# Minibinder design against a UPF0033 domain

The site on this UPF0033 domain-containing protein from Pseudomonadota poses a problem of mixed chemistry. Its β-strands display hydrophobic side chains next to glutamates and glutamines, with the N-terminal tail alongside. A binder has to cover the nonpolar patches without stranding the polar groups between them.

Target sequence: MVRLARQVDCIGDSCPRPQLMTKKALAELRPGEVLEVIVDNPSSVEALPPMCDELNATHLETVKAGHCWQVFIRKD

Starting minibinder (82 residues): SIDLEEYLEIKRKINALDSPFKDQIHRIMRKIAKVGVGQASPAETEATRQEIERAIREIREAGDRDMLEVAREARAMFRSVA

Computed backbone of the complex, before any changes:
Amino acid sequence: MVRLARQVDCIGDSCPRPQLMTKKALAELRPGEVLEVIVDNPSSVEALPPMCDELNATHLETVKAGHCWQVFIRKD
Amino acid sequence: SIDLEEYLEIKRKINALDSPFKDQIHRIMRKIAKVGVGQASPAETEATRQEIERAIREIREAGDRDMLEVAREARAMFRSVA
């Protein structure tokens, strides 16, 4: 069972804050745990998936939720 | 804790519906997630509970049967983690 372990709310944030918050949160997670990142900036939506490999993480899914996106990332 | 597959399935159901309540239920789902990961205060958890019940009442009164079912699934998830 894959569980959601952390939520990072980056609504209103611009680059590089969502990336920095994501990196920090992933460093605090255990392998197999999933992070939800909430962003409302299209540049952030595009930036988060590519950086997952260097962070020992896997981008699982991005879901549009009204005026924001939720990006789900698993710590590997 | 929240089962990711269950959480994502509810969100997909929300997105599949043509309903004026989509944004409201998505907002509730984010708050449910905050509760389920242990990041919500007791006051925030109680506010989330009240927001869910208000949304269900509004959706039922509007006659939106498909979204009502989804909102009840969200409430069940909230109850399992709160």

The starting design lays helices 1 and 2 against the strands, while its N-terminal residues form backbone hydrogen bonds with the target's tail. Each candidate is made from the best design so far, called the parent sequence, and compared with it. All structures and effects here come from prediction and may not reflect real binding.

## 1. D23->N

Predicted binding after D23->N is on par with that of the parent sequence. In binder helix 2, aspartate and asparagine alike only graze the target's G66 and H67 loop. The charge seems to matter little at such a loose contact, and the mutation is not kept.

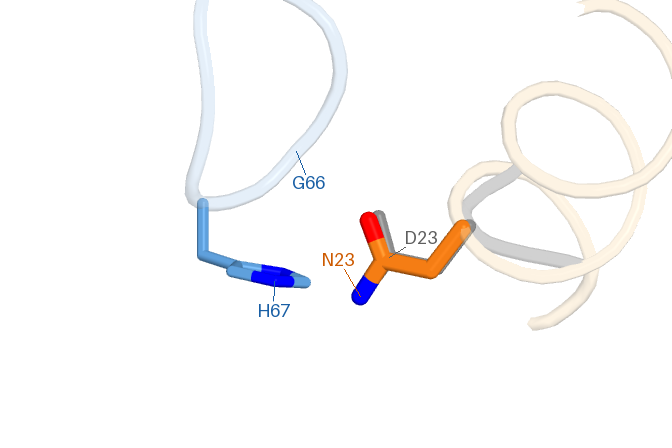
D23->N near target G66 and H67, with the old side chain in gray, the new one in orange and target residues in blue. Each close-up shows one of several predicted models, with close polar atoms joined by dashes; the text counts only contacts that most of the models share.

## 2. I2->M + E61->A

In the model, I2->M + E61->A seems to help binding. Binder M2, in the N-terminal loop, keeps the isoleucine's backbone hydrogen bond and packing with target L4. Nearby, binder S1 gains a backbone hydrogen bond to target R3 and contact with target A5, and binder L4 now meets target L4. Binder position 61, in helix 3, has no lasting target contact in either form. A closer fit between the two N-termini may explain the gain, but neither mutation is tested alone. Both are carried into the new parent sequence.

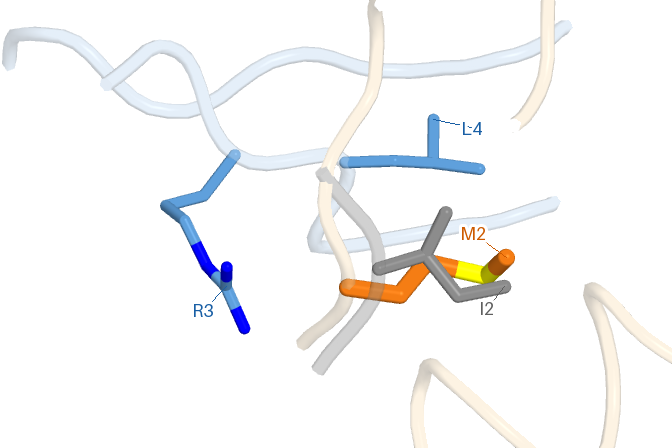
I2->M beside target R3 and L4.

## 3. L8->A + A33->R

The binder bearing L8->A + A33->R is predicted to underperform the parent sequence by a wide margin. In the parent, L8 of helix 1 rests on target F72, and A33 of helix 2 lies just within reach of target L4, Q7 and E36. The candidate cannot be placed reliably, so its contacts are unknown. Lost hydrophobic cover, crowding by arginine, or both could be responsible.

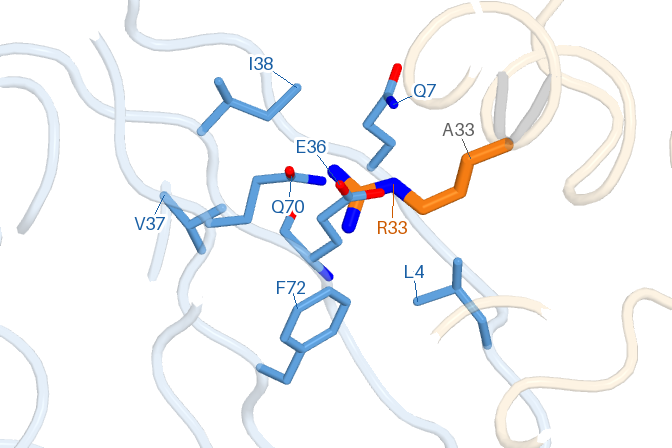
A33->R overlaid on the parent's pose, with target L4, Q7, E36, V37, I38, Q70 and F72.

## 4. Y7->S

The computed effect of Y7->S is unfavorable for binding. From helix 1, the tyrosine serves both sides of the site's chemistry: it lies against target L4, E36 and F72 and hydrogen-bonds to target E36 and Q70. Serine keeps a hydroxyl but appears too short to reach these partners. The hydrogen bond from binder K11 to target Q70 also disappears, and Y7 is retained.

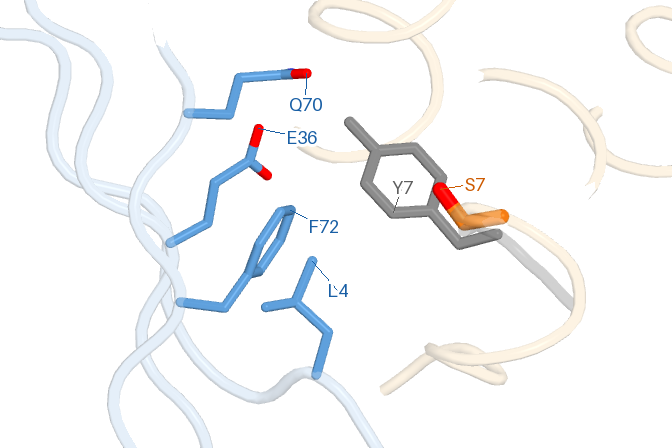
Y7->S among target L4, E36, Q70 and F72.

## 5. A33->T

According to the structural model, A33->T decreases binding to the target. Where alanine hardly makes contact, threonine presses against target Q7 and E36 and hydrogen-bonds to E36. However, binder Y7 loses its own hydrogen bond to that glutamate, and binder S1 loses contacts with target R3 and A5. The new interaction may come at the expense of a better one, so A33 stays.

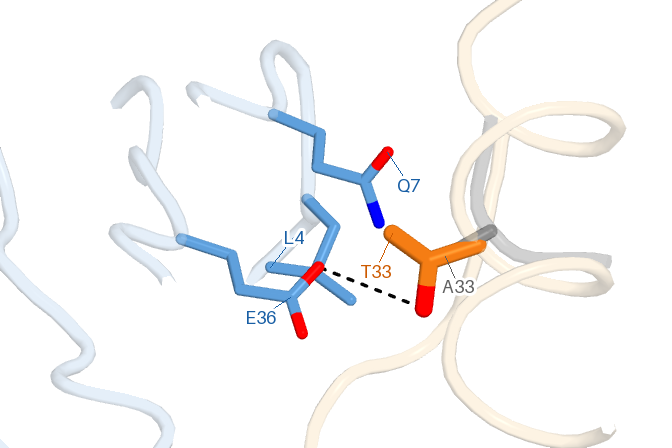
A33->T next to target L4, Q7 and E36.

## 6. L8->P + Q39->R

Binding after L8->P + Q39->R is expected to be far worse than that of the parent sequence. The pair replaces the leucine on target F72 and a loop glutamine that touches target Q7 and hydrogen-bonds to its backbone. No dependable complex emerges. Proline lacks a backbone NH and could distort helix 1, though its effect cannot be separated from the arginine's.

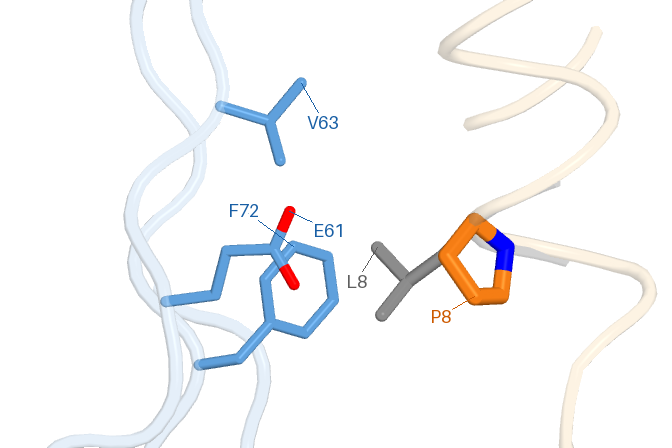
L8->P superimposed on the parent's pose, near target E61, V63 and F72.

## 7. L8->S

L8->S seems to hurt modelled binding. Serine gives up the leucine's contact with target F72 and only brushes target E61. Binder K11 moves onto F72 but leaves target V63, and binder L4 loses touch with target L4. A small polar residue probably leaves a gap beside the aromatic ring that its neighbors cannot fill without cost.

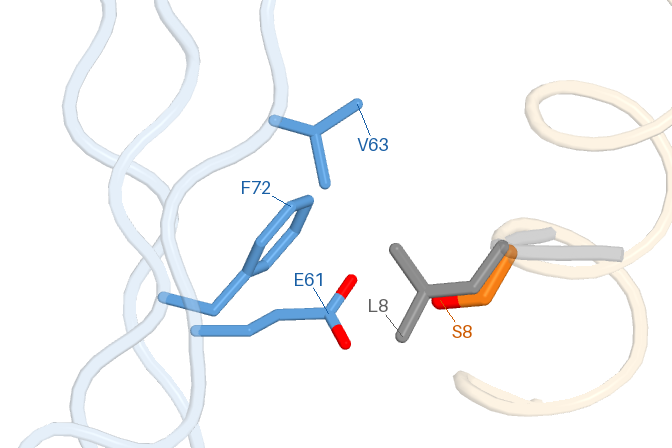
L8->S facing target E61, V63 and F72.

## 8. V37->E

The binder bearing V37->E falls far short of the parent sequence in the prediction. V37, in helix 2, sits against target L4, A5 and R6. Glutamate keeps those contacts and adds a hydrogen bond to the backbone of target Q7, but brings its negative charge close to target E36. Repulsion, together with the cost of partly burying a carboxylate, probably outweighs the new bond.

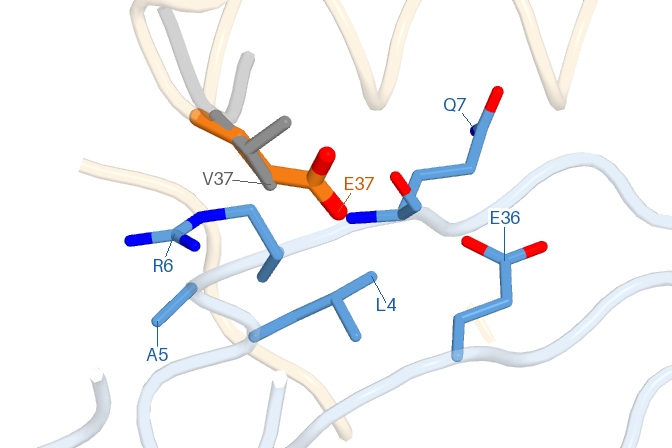
V37->E with target L4, A5, R6, Q7 and E36.

## 9. D3->Q + V37->L

D3->Q + V37->L has an unfavorable predicted effect on binding. In the binder's N-terminal loop, Q3 only skims target M1, V2 and R3, whereas aspartate rests on M1. L37 keeps the valine's contacts and extends to target Q7, yet binder S1 and M2 lose contacts along the target's tail. The larger leucine may push the two N-termini apart, or Q3 may loosen them directly.

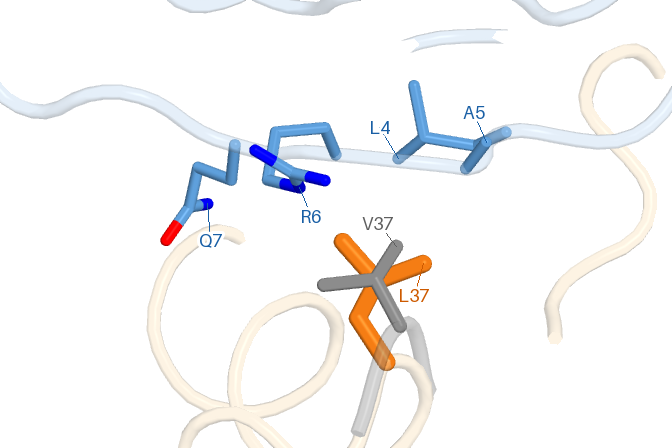
V37->L against target L4, A5, R6 and Q7.

## 10. K34->R

The structural model indicates that K34->R leaves binding essentially unaffected. Both residues carry a positive charge and, from helix 2, make only glancing contact with target Q7. Arginine's extra hydrogen-bond donors find no steady target partner, and the parent sequence is unchanged.

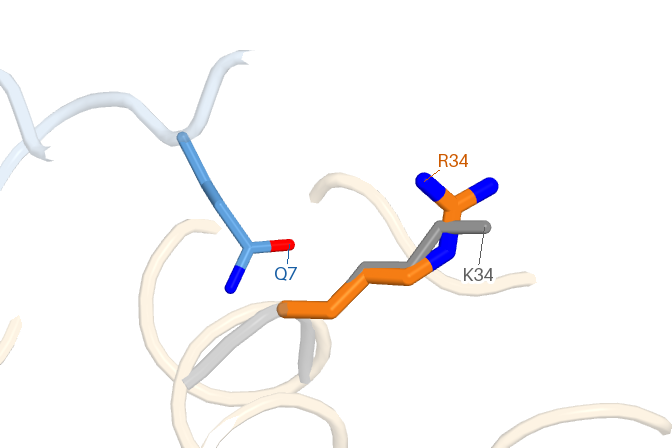
K34->R near target Q7.

## 11. L8->F

Computed binding after L8->F is much worse than that of the parent sequence. Phenylalanine still meets target F72 and also reaches target E61, but binder D3 loses contact with target M1, binder K11 loses its packing against target Q70, and binder S1 leaves target A5. The rigid ring may be too bulky for helix 1 to settle. Together with the serine result, this suggests that position 8 needs a particular size as well as hydrophobicity.

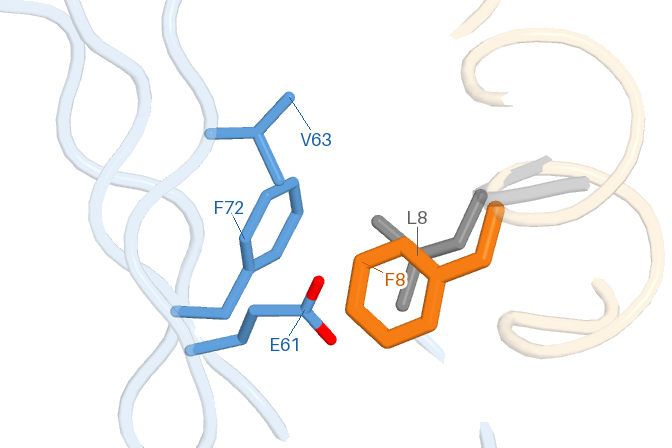
L8->F beside target E61, V63 and F72.

## 12. M2->D + R30->K

M2->D + R30->K appears to hurt predicted binding severely. In the parent, binder M2 pairs with target L4, while R30 of helix 2 lies across target I38, C68 and Q70 and has a hydrogen bond with target Q7 that involves the backbone. The model finds no convincing placement for the candidate. Aspartate puts a charge beside a leucine, and lysine lacks arginine's broad, flat guanidinium group, so either mutation could contribute.

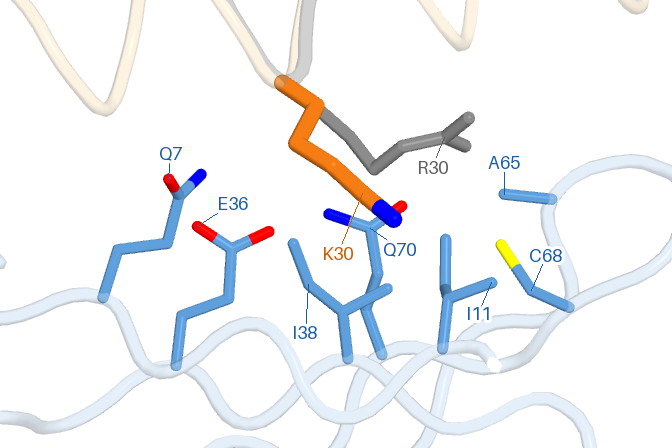
R30->K laid onto the parent's pose, with target Q7, I11, E36, I38, A65, C68 and Q70.

## 13. N15->P + V37->A

The binder bearing N15->P + V37->A is expected to perform far below the parent sequence. Proline removes the hydrogen bond from binder N15 to the backbone of target K64 and may disturb helix 1. Alanine at binder position 37 keeps contact with target R6 but no longer reaches L4 or A5. Binder S1 and Q39 pick up contacts with target R3 and R6, respectively, which do not appear to compensate. The share of each mutation is unresolved.

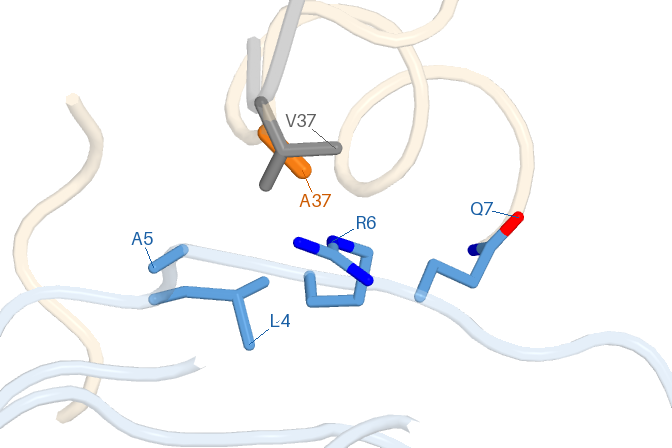
V37->A opposite target L4, A5, R6 and Q7.

## 14. K11->L

The modelled effect of K11->L is favorable for binding. The lysine in helix 1 touches target V63 and Q70 and hydrogen-bonds to Q70. Leucine instead lies on target V63 and F72, while binder R30 gains a hydrogen bond to Q70. The likely benefit is that a hydrophobic patch receives a hydrophobic partner while the neighboring glutamine stays satisfied. K11->L is carried into the new parent sequence.

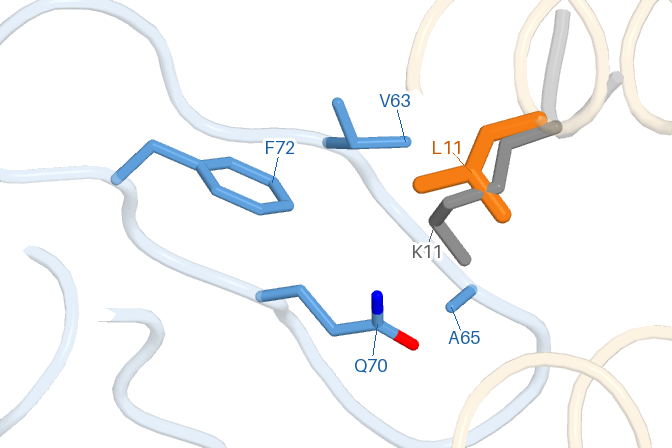
K11->L among target V63, A65, Q70 and F72.

## 15. K34->Q

According to the model, K34->Q makes no appreciable difference to binding. Glutamine, like lysine and arginine, scarcely reaches target Q7. Binder Y7 loses its packing against target E36 without evident cost. Position 34 seems not to need a positive charge, and the mutation is not adopted.

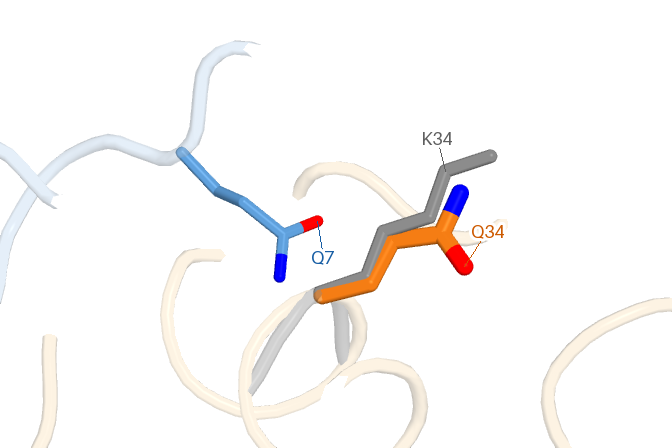
K34->Q alongside target Q7.

## 16. D3->E

Predicted binding after D3->E is level with that of the parent sequence. The longer acid preserves both the charge and the contact with target M1. Binder S1 loses contacts with target R3 and A5, and binder Y7 with target L4, which suggests that these are not decisive alone. D3 remains.

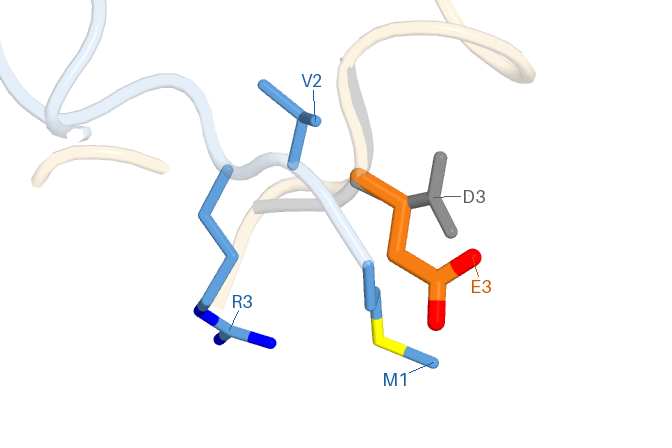
D3->E by target M1, V2 and R3.

## 17. L8->I + N15->D

In the prediction, L8->I + N15->D seems to weaken binding. Binder I8 keeps contact with target F72 and adds target E61, though its β-branch may fit the helix less well. Binder D15 loses the hydrogen bond to the backbone of target K64, as would follow if that bond needs asparagine's amide as a donor. The hydrogen bond from binder R30 to target Q70 also goes. Neither mutation can be singled out as the cause.

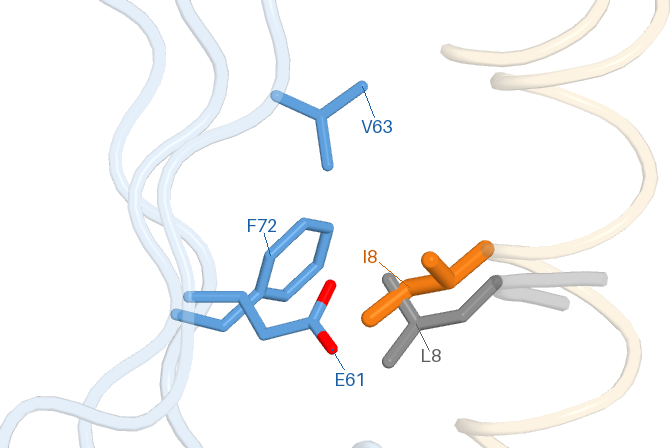
L8->I next to target E61, V63 and F72.

## 18. V37->T

The binder bearing V37->T is predicted to perform like the parent sequence, so V37 is kept. Threonine has nearly the shape of valine and holds the same contacts with target L4, A5 and R6. Given the glutamate, leucine and alanine candidates, a compact, branched, uncharged side chain seems to matter more here than strict hydrophobicity.

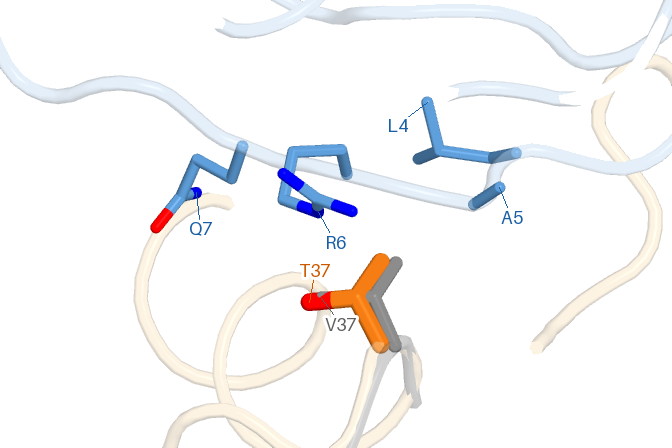
V37->T with target L4, A5, R6 and Q7.

## 19. Y7->R + D23->N

The computed effect of Y7->R + D23->N is neutral for binding. Binder R7 trades the tyrosine's packing and hydrogen bonds for a salt bridge with target E36. Binder N23 now touches and hydrogen-bonds to target H67. Unlike serine, arginine is long enough to engage E36, which may offset the lost ring. D23->N is neutral alone in an earlier parent, but its new contact could help here. The pair is not carried forward.

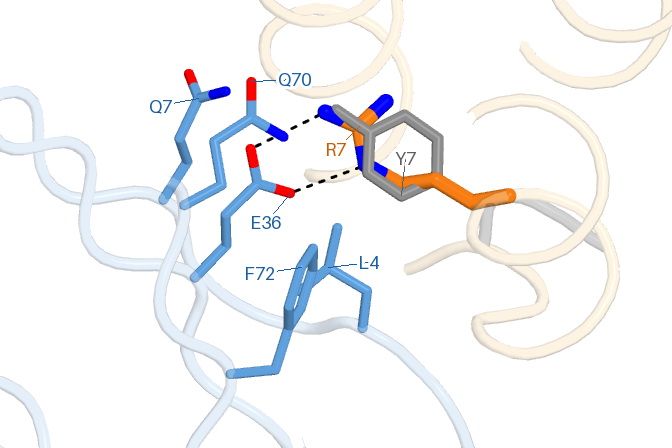
Y7->R among target L4, Q7, E36, Q70 and F72.

## What this target wants from a binder

The best design is candidate 14, which carries I2->M + E61->A + K11->L. It is predicted to bind far better than the starting design, and its interface is modelled with confidence.

Final sequence: SMDLEEYLEILRKINALDSPFKDQIHRIMRKIAKVGVGQASPAETEATRQEIERAIREIRAAGDRDMLEVAREARAMFRSVA

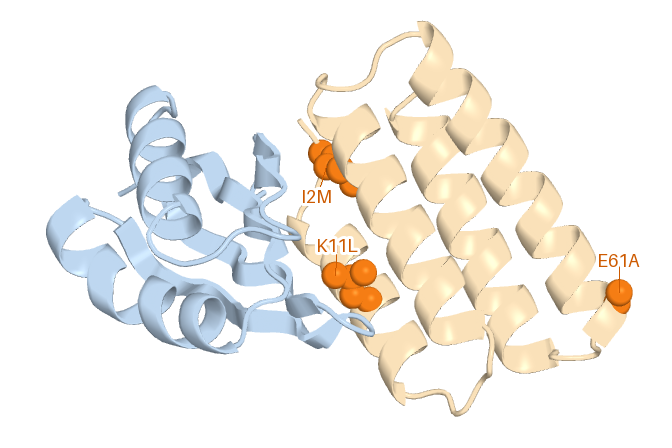
The final complex, with the target in pale blue, the binder in pale orange and side chains that differ from the start as orange spheres.

The predictions favor well-fitted hydrophobic cover for target F72 and V63. Binder L4, Y7, L8 and L11 surround F72, with L11 also covering V63. Leucine does best among the residues tried at position 8 and beats lysine at position 11. Position 7 appears to need a long side chain with a polar tip that reaches target E36, either tyrosine or possibly arginine.

On helix 2, the predictions favor alanine at position 33 and valine or threonine at position 37. The design also retains R30 across target I38, C68 and Q70, along with backbone hydrogen bonds to the target from binder M2, L4, N15 and Q39, although no single mutation isolates their contributions. Binder positions 3, 23 and 34 tolerate the conservative polar swaps tested alone.

The modelled results argue against an acid at binder position 37 near target E36, a small polar or bulky aromatic residue at position 8, a short side chain at position 7 and, less certainly, proline in helix 1. They also argue against adding a contact for its own sake: T33, E37 and F8 each make new ones, yet all lower predicted binding.